# Mutating a nanobody against an archaeal TusA protein

The target is a sulfurtransferase TusA family protein from Archaea.

Target sequence: MNIIDVRGDICPVPLLKCVKEIKKMKKGEILVVISDHPPAKRSIPIEMTEQGHKFKIYEKGPEFKIEIVVS

Starting nanobody, numbered sequentially along the chain: QVQLVESGGGLVQAGGSLRLSCAVSGRTFSVQLVGWFRQAPGKEREFVAGIVWEAGFSYVADSAKGRFTISRDNAKNSVYLQMDSLKPEDTALYYCAAQVPRDVLKVENDGYYDYWGQGTQVTVSS

Predicted structure:
Amino acid sequence: MNIIDVRGDICPVPLLKCVKEIKKMKKGEILVVISDHPPAKRSIPIEMTEQGHKFKIYEKGPEFKIEIVVS
Amino acid sequence: QVQLVESGGGLVQAGGSLRLSCAVSGRTFSVQLVGWFRQAPGKEREFVAGIVWEAGFSYVADSAKGRFTISRDNAKNSVYLQMDSLKPEDTALYYCAAQVPRDVLKVENDGYYDYWGQGTQVTVSS
């Protein structure tokens, strides 16, 4: 399980860091993206869906995490 | 310049509970992830649970899921491992460890942890 903490980053940085890290990962590995930037809550799932990865979103106050299973 | 001190270990009967504490001191603003690891005699050190310091998201290893809970107390700069339904196979030296900010945090990989405590012994008897 790898975590990237992109709190404080704004579009497109959360998505770019997410895509960059996924390219280094193997099928079945889990990436967790922690963000406080609401637009990333839509843009990251859109890209993960296009790449065929499964994901879940969990919220905690102003922050959220996206757990992505690399396919 | 981060220091970690574990406490709360001891001898407990199977089915019992213990609460481990990890006091974090020094440059605590440099701590991003705190993890608990354990090492039994003759075994490799293994991940038990971790918590993201500021955000409070937590992760528990499959072997401890449903039995162990990790939490933090920001006012005391402390992380806790509540261990319930203890089994003899939980007997080990328990360490807390911290990762500083980096591009990628690896939760289960002990080689990614920058600071380590001295450990606290947990012994579970039948």

Every structure and binding effect described here is a prediction, and nothing has been measured.

## CDR3 at the target's N-terminus

The first variant puts tyrosine in place of Val107, in the nanobody's CDR3 loop. In the starting design, our initial reference, this valine rests against the target's Met1 and Ile3 and shares a backbone hydrogen bond with Met1. Predicted affinity falls, so valine stays. The variant cannot be placed on the target reliably, which leaves the cause open, though the aromatic ring may be too large for the spot.

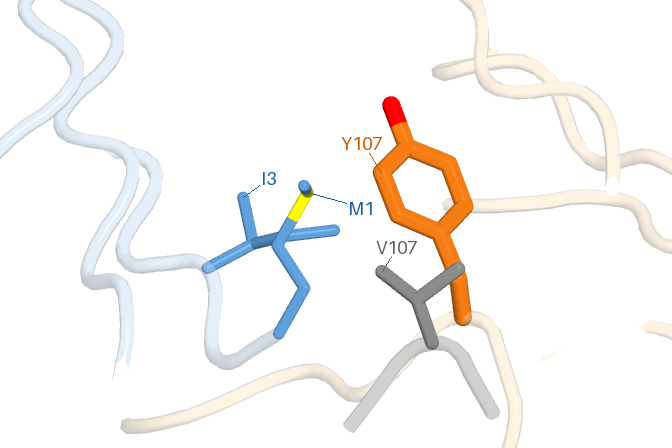
Tyrosine in place of Val107 beside target Met1 and Ile3, with the old side chain in gray, the new one in orange and target residues in blue. In every panel, a dashed line is a polar contact in that particular model; the description keeps to bonds found in a majority of the models.

## CDR2 and the target's strands

Next comes tryptophan in place of Phe57, a CDR2 residue lying against the target's Ile34, Lys60, Phe64 and Lys65. Predicted affinity rises, and the Trp57 design becomes the reference. Tryptophan keeps those neighbors and also reaches the target's Tyr58 and Glu59, while the nanobody's Ala55 gains a backbone hydrogen bond to Lys60. The broader ring probably covers more of the surface formed by hydrophobic residues and the long hydrocarbon stems of the lysines.

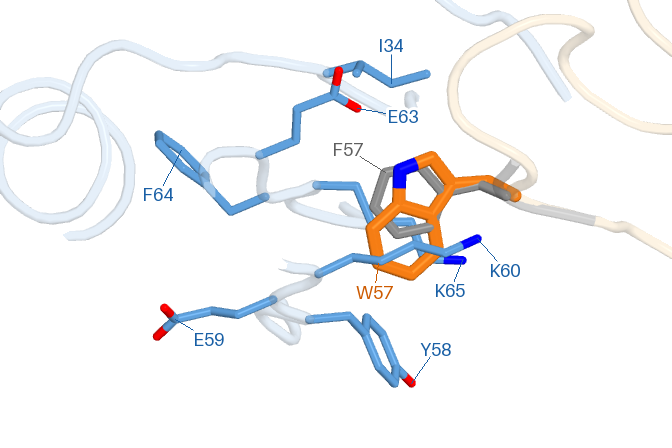
Tryptophan in place of Phe57, with target residues including Ile34, Tyr58, Lys60, Phe64 and Lys65.

In the same loop, Val52 touches the target's Ile34. With arginine in place of Val52, predicted affinity decreases sharply, and the mutation is dropped. There is no dependable model of this complex, but a long, charged side chain is plausibly a poor substitute in a close hydrophobic contact.

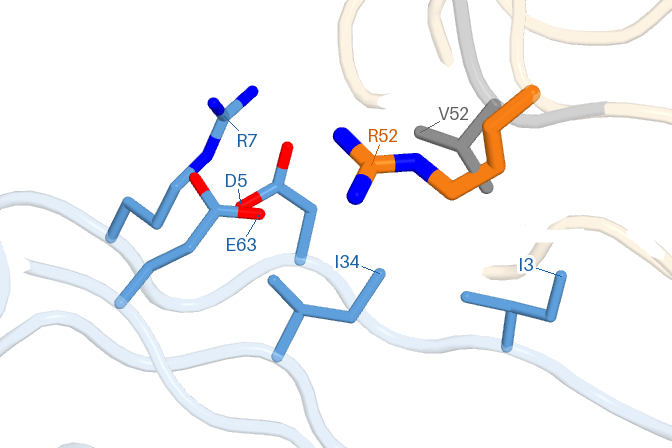
Arginine in place of Val52, with target Ile3, Asp5, Arg7, Ile34 and Glu63.

Tryptophan in place of Gly56 adds a side chain where the nanobody has only a backbone hydrogen bond to the target's Lys60. Predicted affinity is about unchanged, and glycine is kept. The new ring meets the target's Tyr58, Glu59, Lys60 and Lys65, and the backbone now bonds to Glu63.

Its neighbors adjust too. The nanobody's Trp57 trades target Tyr58 and Lys60 for Met1 and Ile3, its Ala55 loses the bond to Lys60, and its Glu54 gains a backbone hydrogen bond to target Arg7. The adjacent tryptophans may compete for the same surface, so that gains and losses cancel.

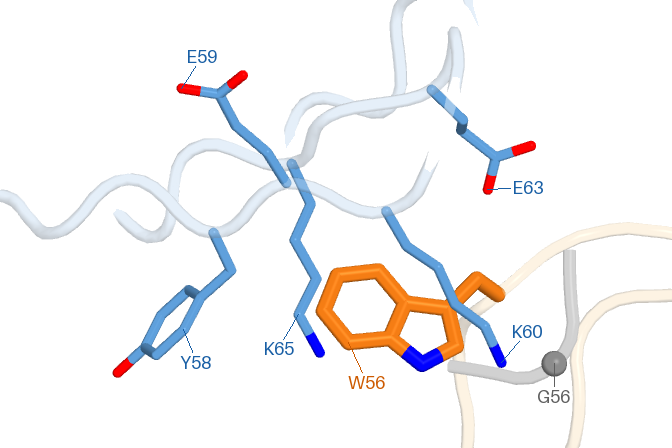
Tryptophan in place of Gly56, with target Tyr58, Glu59, Lys60, Glu63 and Lys65.

## Both loops around the target's first strand

Back in CDR3, Val104 sits against the target's Asn2 and Glu21, the latter on a helix. Lysine in place of Val104 brings a large fall in predicted affinity. Yet the lysine keeps both contacts, reaches target Ile4 and forms a salt bridge with Glu21, so the contacts do not explain the loss. One possibility is that the salt bridge fails to repay the cost of restraining a flexible side chain and stripping water from its charge.

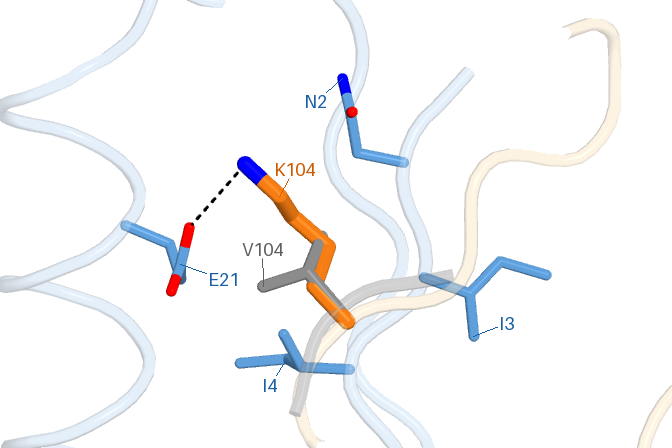
Lysine in place of Val104, with target Asn2, Ile3, Ile4 and Glu21.

Tyr59 of CDR2 lies across the target's Met1, Ile3 and Val32. When asparagine goes in place of Tyr59, predicted affinity decreases. Only the Met1 contact survives, suggesting that a short polar side chain cannot span this hydrophobic patch.

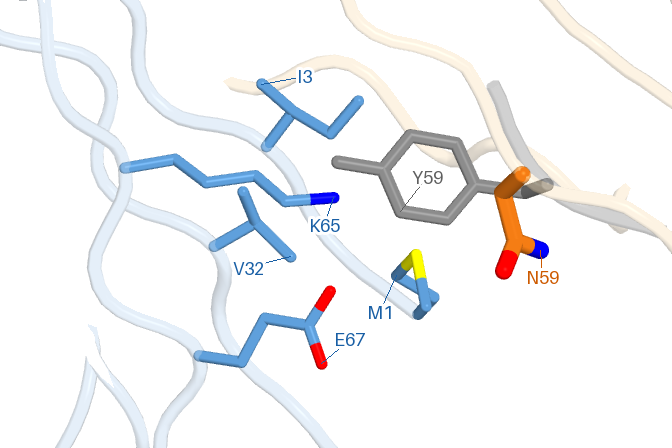
Asparagine in place of Tyr59, with target Met1, Ile3, Val32, Lys65 and Glu67.

Leucine in place of Val104 offers a slightly larger hydrophobic group to the valine's partners, target Asn2 and Glu21. Predicted affinity falls. Leucine touches the same residues, so the contacts give no clear reason. Since lysine also loses here, the position may prefer valine's compact shape, whose branch close to the backbone could help set the loop's conformation.

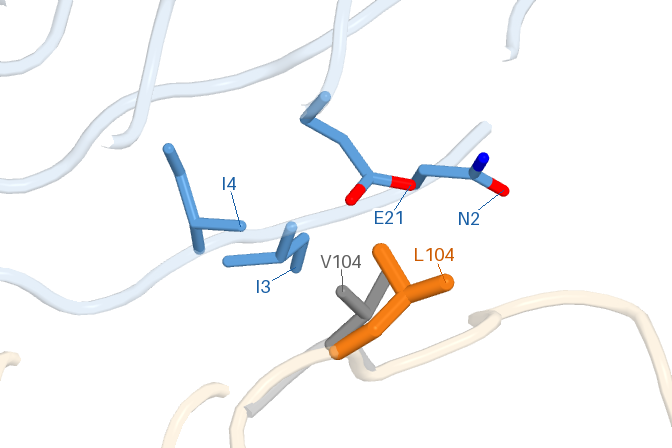
Leucine in place of Val104, with target Asn2, Ile3, Ile4 and Glu21.

The next variant has proline in place of Val52, the CDR2 residue that leans on target Ile34. The result is a decrease in predicted affinity. Proline makes no lasting contact with the target, and the backbone hydrogen bond from the nanobody's Ala55 to target Lys60 disappears. Its ring restricts the backbone and may bend the loop out of position.

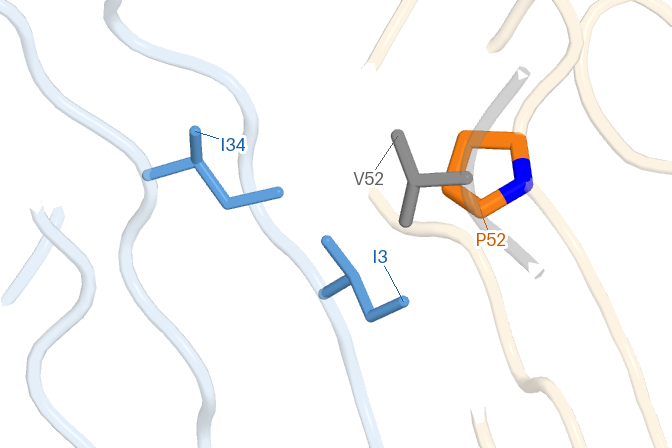
Proline in place of Val52, with target Ile3 and Ile34.

Serine in place of Tyr59 keeps a hydroxyl group at the position that covers target Met1, Ile3 and Val32. Predicted affinity falls. Like asparagine, serine reaches only Met1, which supports the idea that the tyrosine's size and ring are what suit this patch.

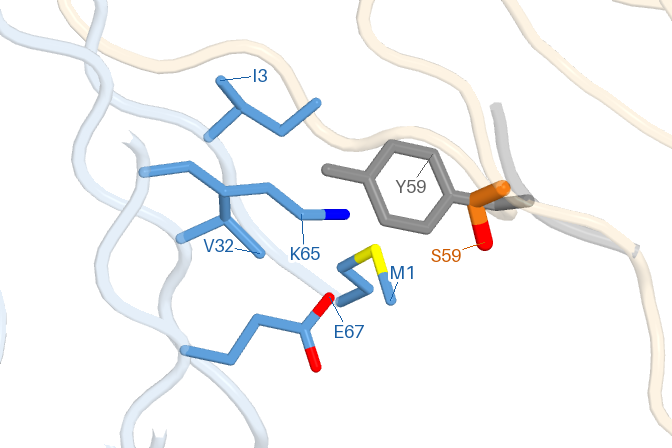
Serine in place of Tyr59, with target Met1, Ile3, Val32, Lys65 and Glu67.

In CDR3, Lys106 contacts the target's Asn2. With tryptophan in place of Lys106, predicted affinity falls steeply. Tryptophan still touches Asn2, leaving the loss unexplained by contacts. A rigid, bulky ring may fit this polar spot less well than a flexible lysine, or the positive charge may matter. The reference still carries Trp57 as its only mutation.

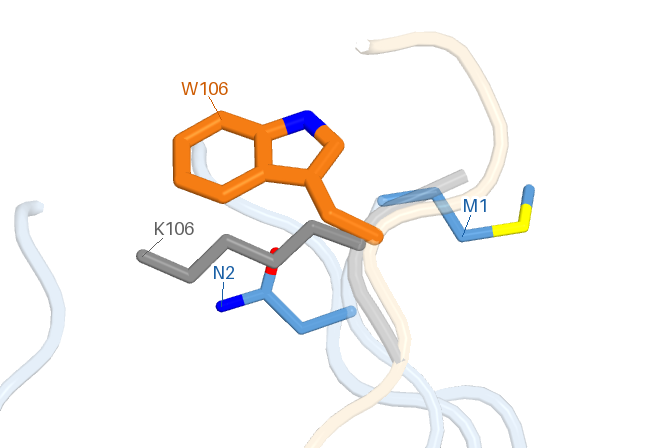
Tryptophan in place of Lys106, with target Met1 and Asn2.

## Backbone bonds to the target's Lys60 and Ile3

Arginine in place of Gly56 changes the CDR2 residue whose backbone bonds to target Lys60. Predicted affinity decreases, and glycine stays. The hydrogen bond persists, but arginine adds no contact. Bulk alone is an unlikely explanation, because tryptophan is tolerated here. A positive charge near Lys60, with no new packing to offset it, is more plausible.

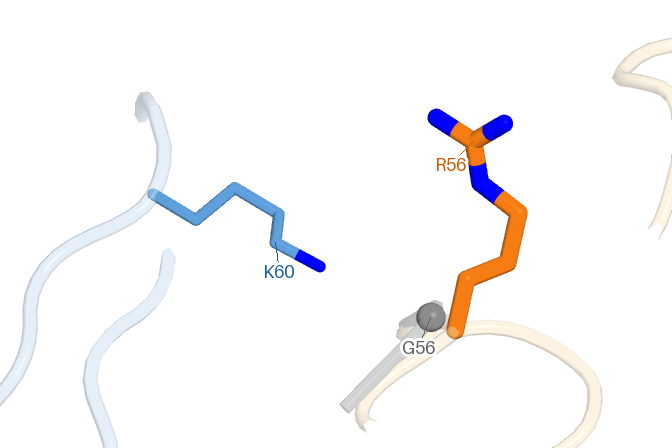
Arginine in place of Gly56, with target Lys60.

Leu105 of CDR3 pairs with target Ile3 through a backbone-to-backbone hydrogen bond and also nestles against it. Putting valine in place of Leu105 makes predicted affinity fall sharply, so leucine is retained. The hydrogen bond holds while the packing is lost. Valine is just one carbon smaller, but it appears too short to complete this hydrophobic contact.

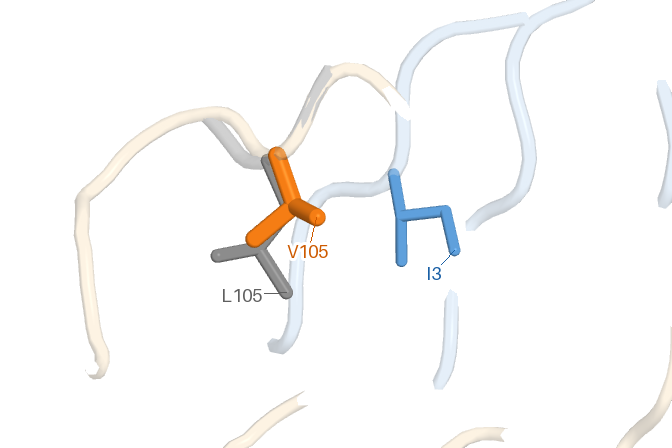
Valine in place of Leu105, with target Ile3.

## The tip of CDR2

Glutamine in place of Trp57 replaces the ring that spans the target's Ile34, Tyr58, Glu59, Lys60, Phe64 and Lys65. Predicted affinity decreases greatly, and tryptophan remains. The variant's position on the target is too uncertain to read contacts from. Still, with tryptophan ahead of phenylalanine and glutamine far behind tryptophan, a broad aromatic face seems to be what counts.

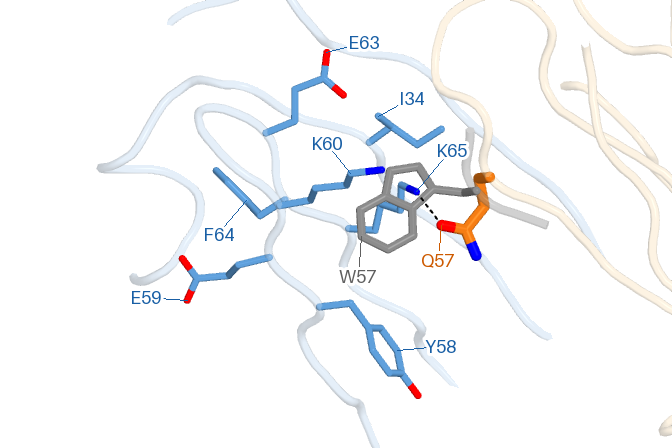
Glutamine in place of Trp57, with target residues including Ile34, Tyr58, Lys60, Phe64 and Lys65.

The nearby Ala55 of the nanobody meets the target only through its backbone hydrogen bond to Lys60. With valine in place of Ala55, predicted affinity increases, and the reference now carries both Val55 and Trp57. Valine keeps the bond and adds contacts with target Arg7 and Glu63. The nanobody's Trp57 also exchanges target Tyr58 for Glu63, and its Tyr59 gains a hydrogen bond to target Lys65. The extra methyl groups probably fill space along the stems of the charged side chains, and may help the whole loop settle.

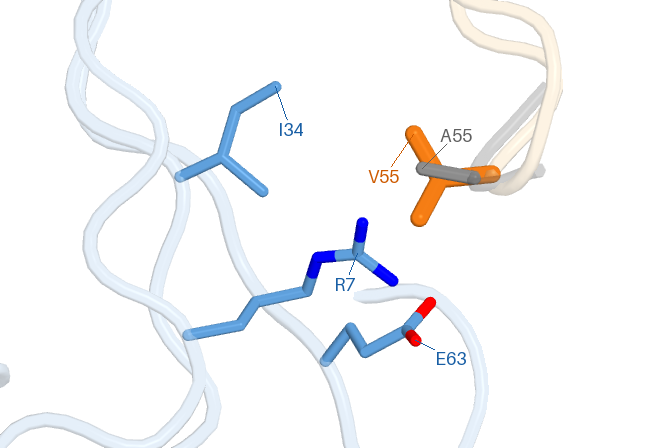
Valine in place of Ala55, with target Arg7, Ile34 and Glu63.

## Along CDR3

Glutamate in place of Gln99 adds a negative charge at a CDR3 position with no consistent target contact. Predicted affinity falls, and glutamine is kept. Glutamate does not engage the target either, so any explanation is indirect: the charge might disturb how the loop folds against the nanobody.

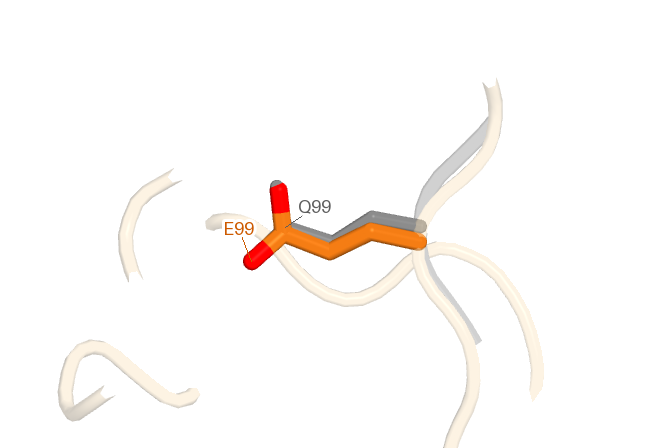
Glutamate in place of Gln99, with no target residue near enough to be drawn.

The nanobody's Arg102 likewise has no regular partner on the target. Lysine in place of Arg102 leaves predicted affinity roughly level, and the reference keeps arginine. Lysine also stays clear of the target and preserves the positive charge, which probably explains why so little changes.

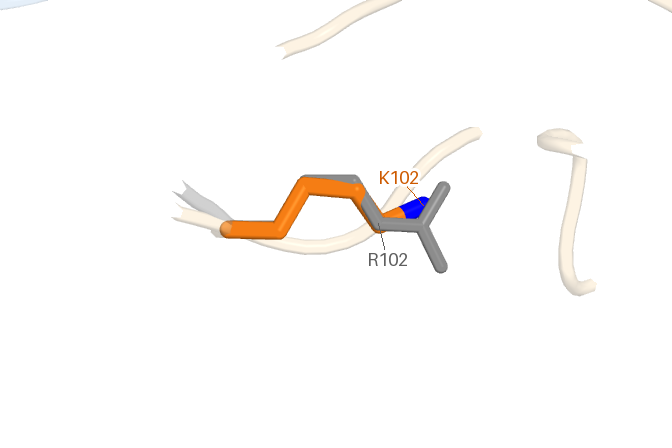
Lysine in place of Arg102, with no target residue near enough to be drawn.

Valine in place of Leu105 is now tried in the reference containing Val55, where the leucine still touches target Ile3 and bonds to its backbone. Predicted affinity again decreases sharply, and leucine stays. As before, valine keeps the backbone bond and loses the packing. This time the hydrogen bond between the nanobody's Gln32 and target Asp5 goes as well. The gain in CDR2 apparently does not relieve the need for leucine's reach.

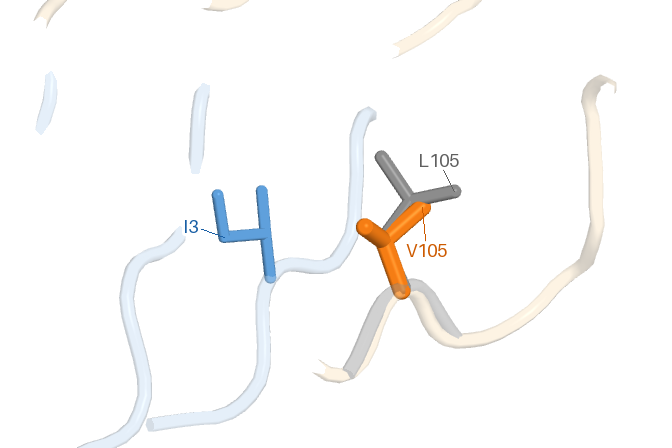
Valine in place of Leu105 in the Val55 design, with target Ile3.

## The whole interface

The best design has valine in place of Ala55 and tryptophan in place of Phe57. Its predicted affinity is far above that of the starting nanobody, and its interface is modelled with confidence.

Final sequence: QVQLVESGGGLVQAGGSLRLSCAVSGRTFSVQLVGWFRQAPGKEREFVAGIVWEVGWSYVADSAKGRFTISRDNAKNSVYLQMDSLKPEDTALYYCAAQVPRDVLKVENDGYYDYWGQGTQVTVSS

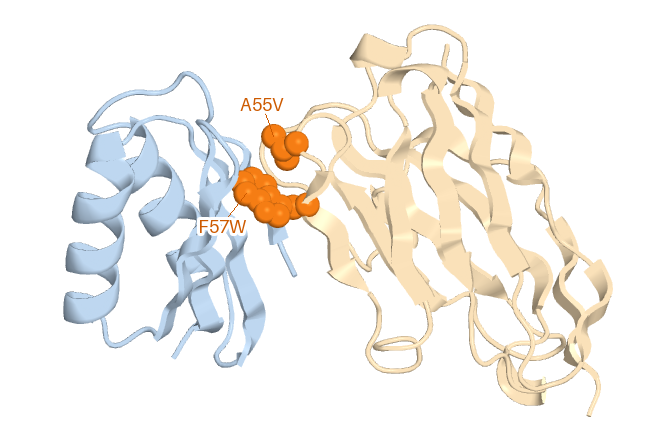
The final complex, with the target in pale blue, the nanobody in pale orange and the mutated side chains, Val55 and Trp57, as orange spheres.

The predictions favor a binder that covers the target's strands with CDR2 and pairs with its N-terminus through CDR3. In CDR2, that means a broad aromatic ring at 57, against target Ile34, Lys60, Glu63, Phe64 and Lys65, and compact hydrophobic side chains at 52 and 55. Tyrosine suits 59, where it touches target Met1 and Val32 and bonds to Lys65, and glycine is enough at 56. The nanobody's Gln32 bonds to target Asp5 and its Glu54 forms a salt bridge with Arg7, while its framework Arg72 sits near the like charge of target Lys60, though no variant tests these positions.

In CDR3, the predictions favor keeping the backbone bonds from 105 and 107 to target Ile3 and Met1, together with the side chains around them: valine at 104 and 107, leucine at 105 and lysine at 106. The untested Glu108 of the nanobody also holds on to Met1.

The changes to avoid, by these predictions, are smaller side chains at 57, 59 and 105, longer ones at 104, large aromatics at 106 and 107, proline at 52, arginine at 52 or 56, and glutamate at 99. Both computed gains come from modestly enlarging a hydrophobic side chain at the tip of CDR2 while keeping the contacts it already makes.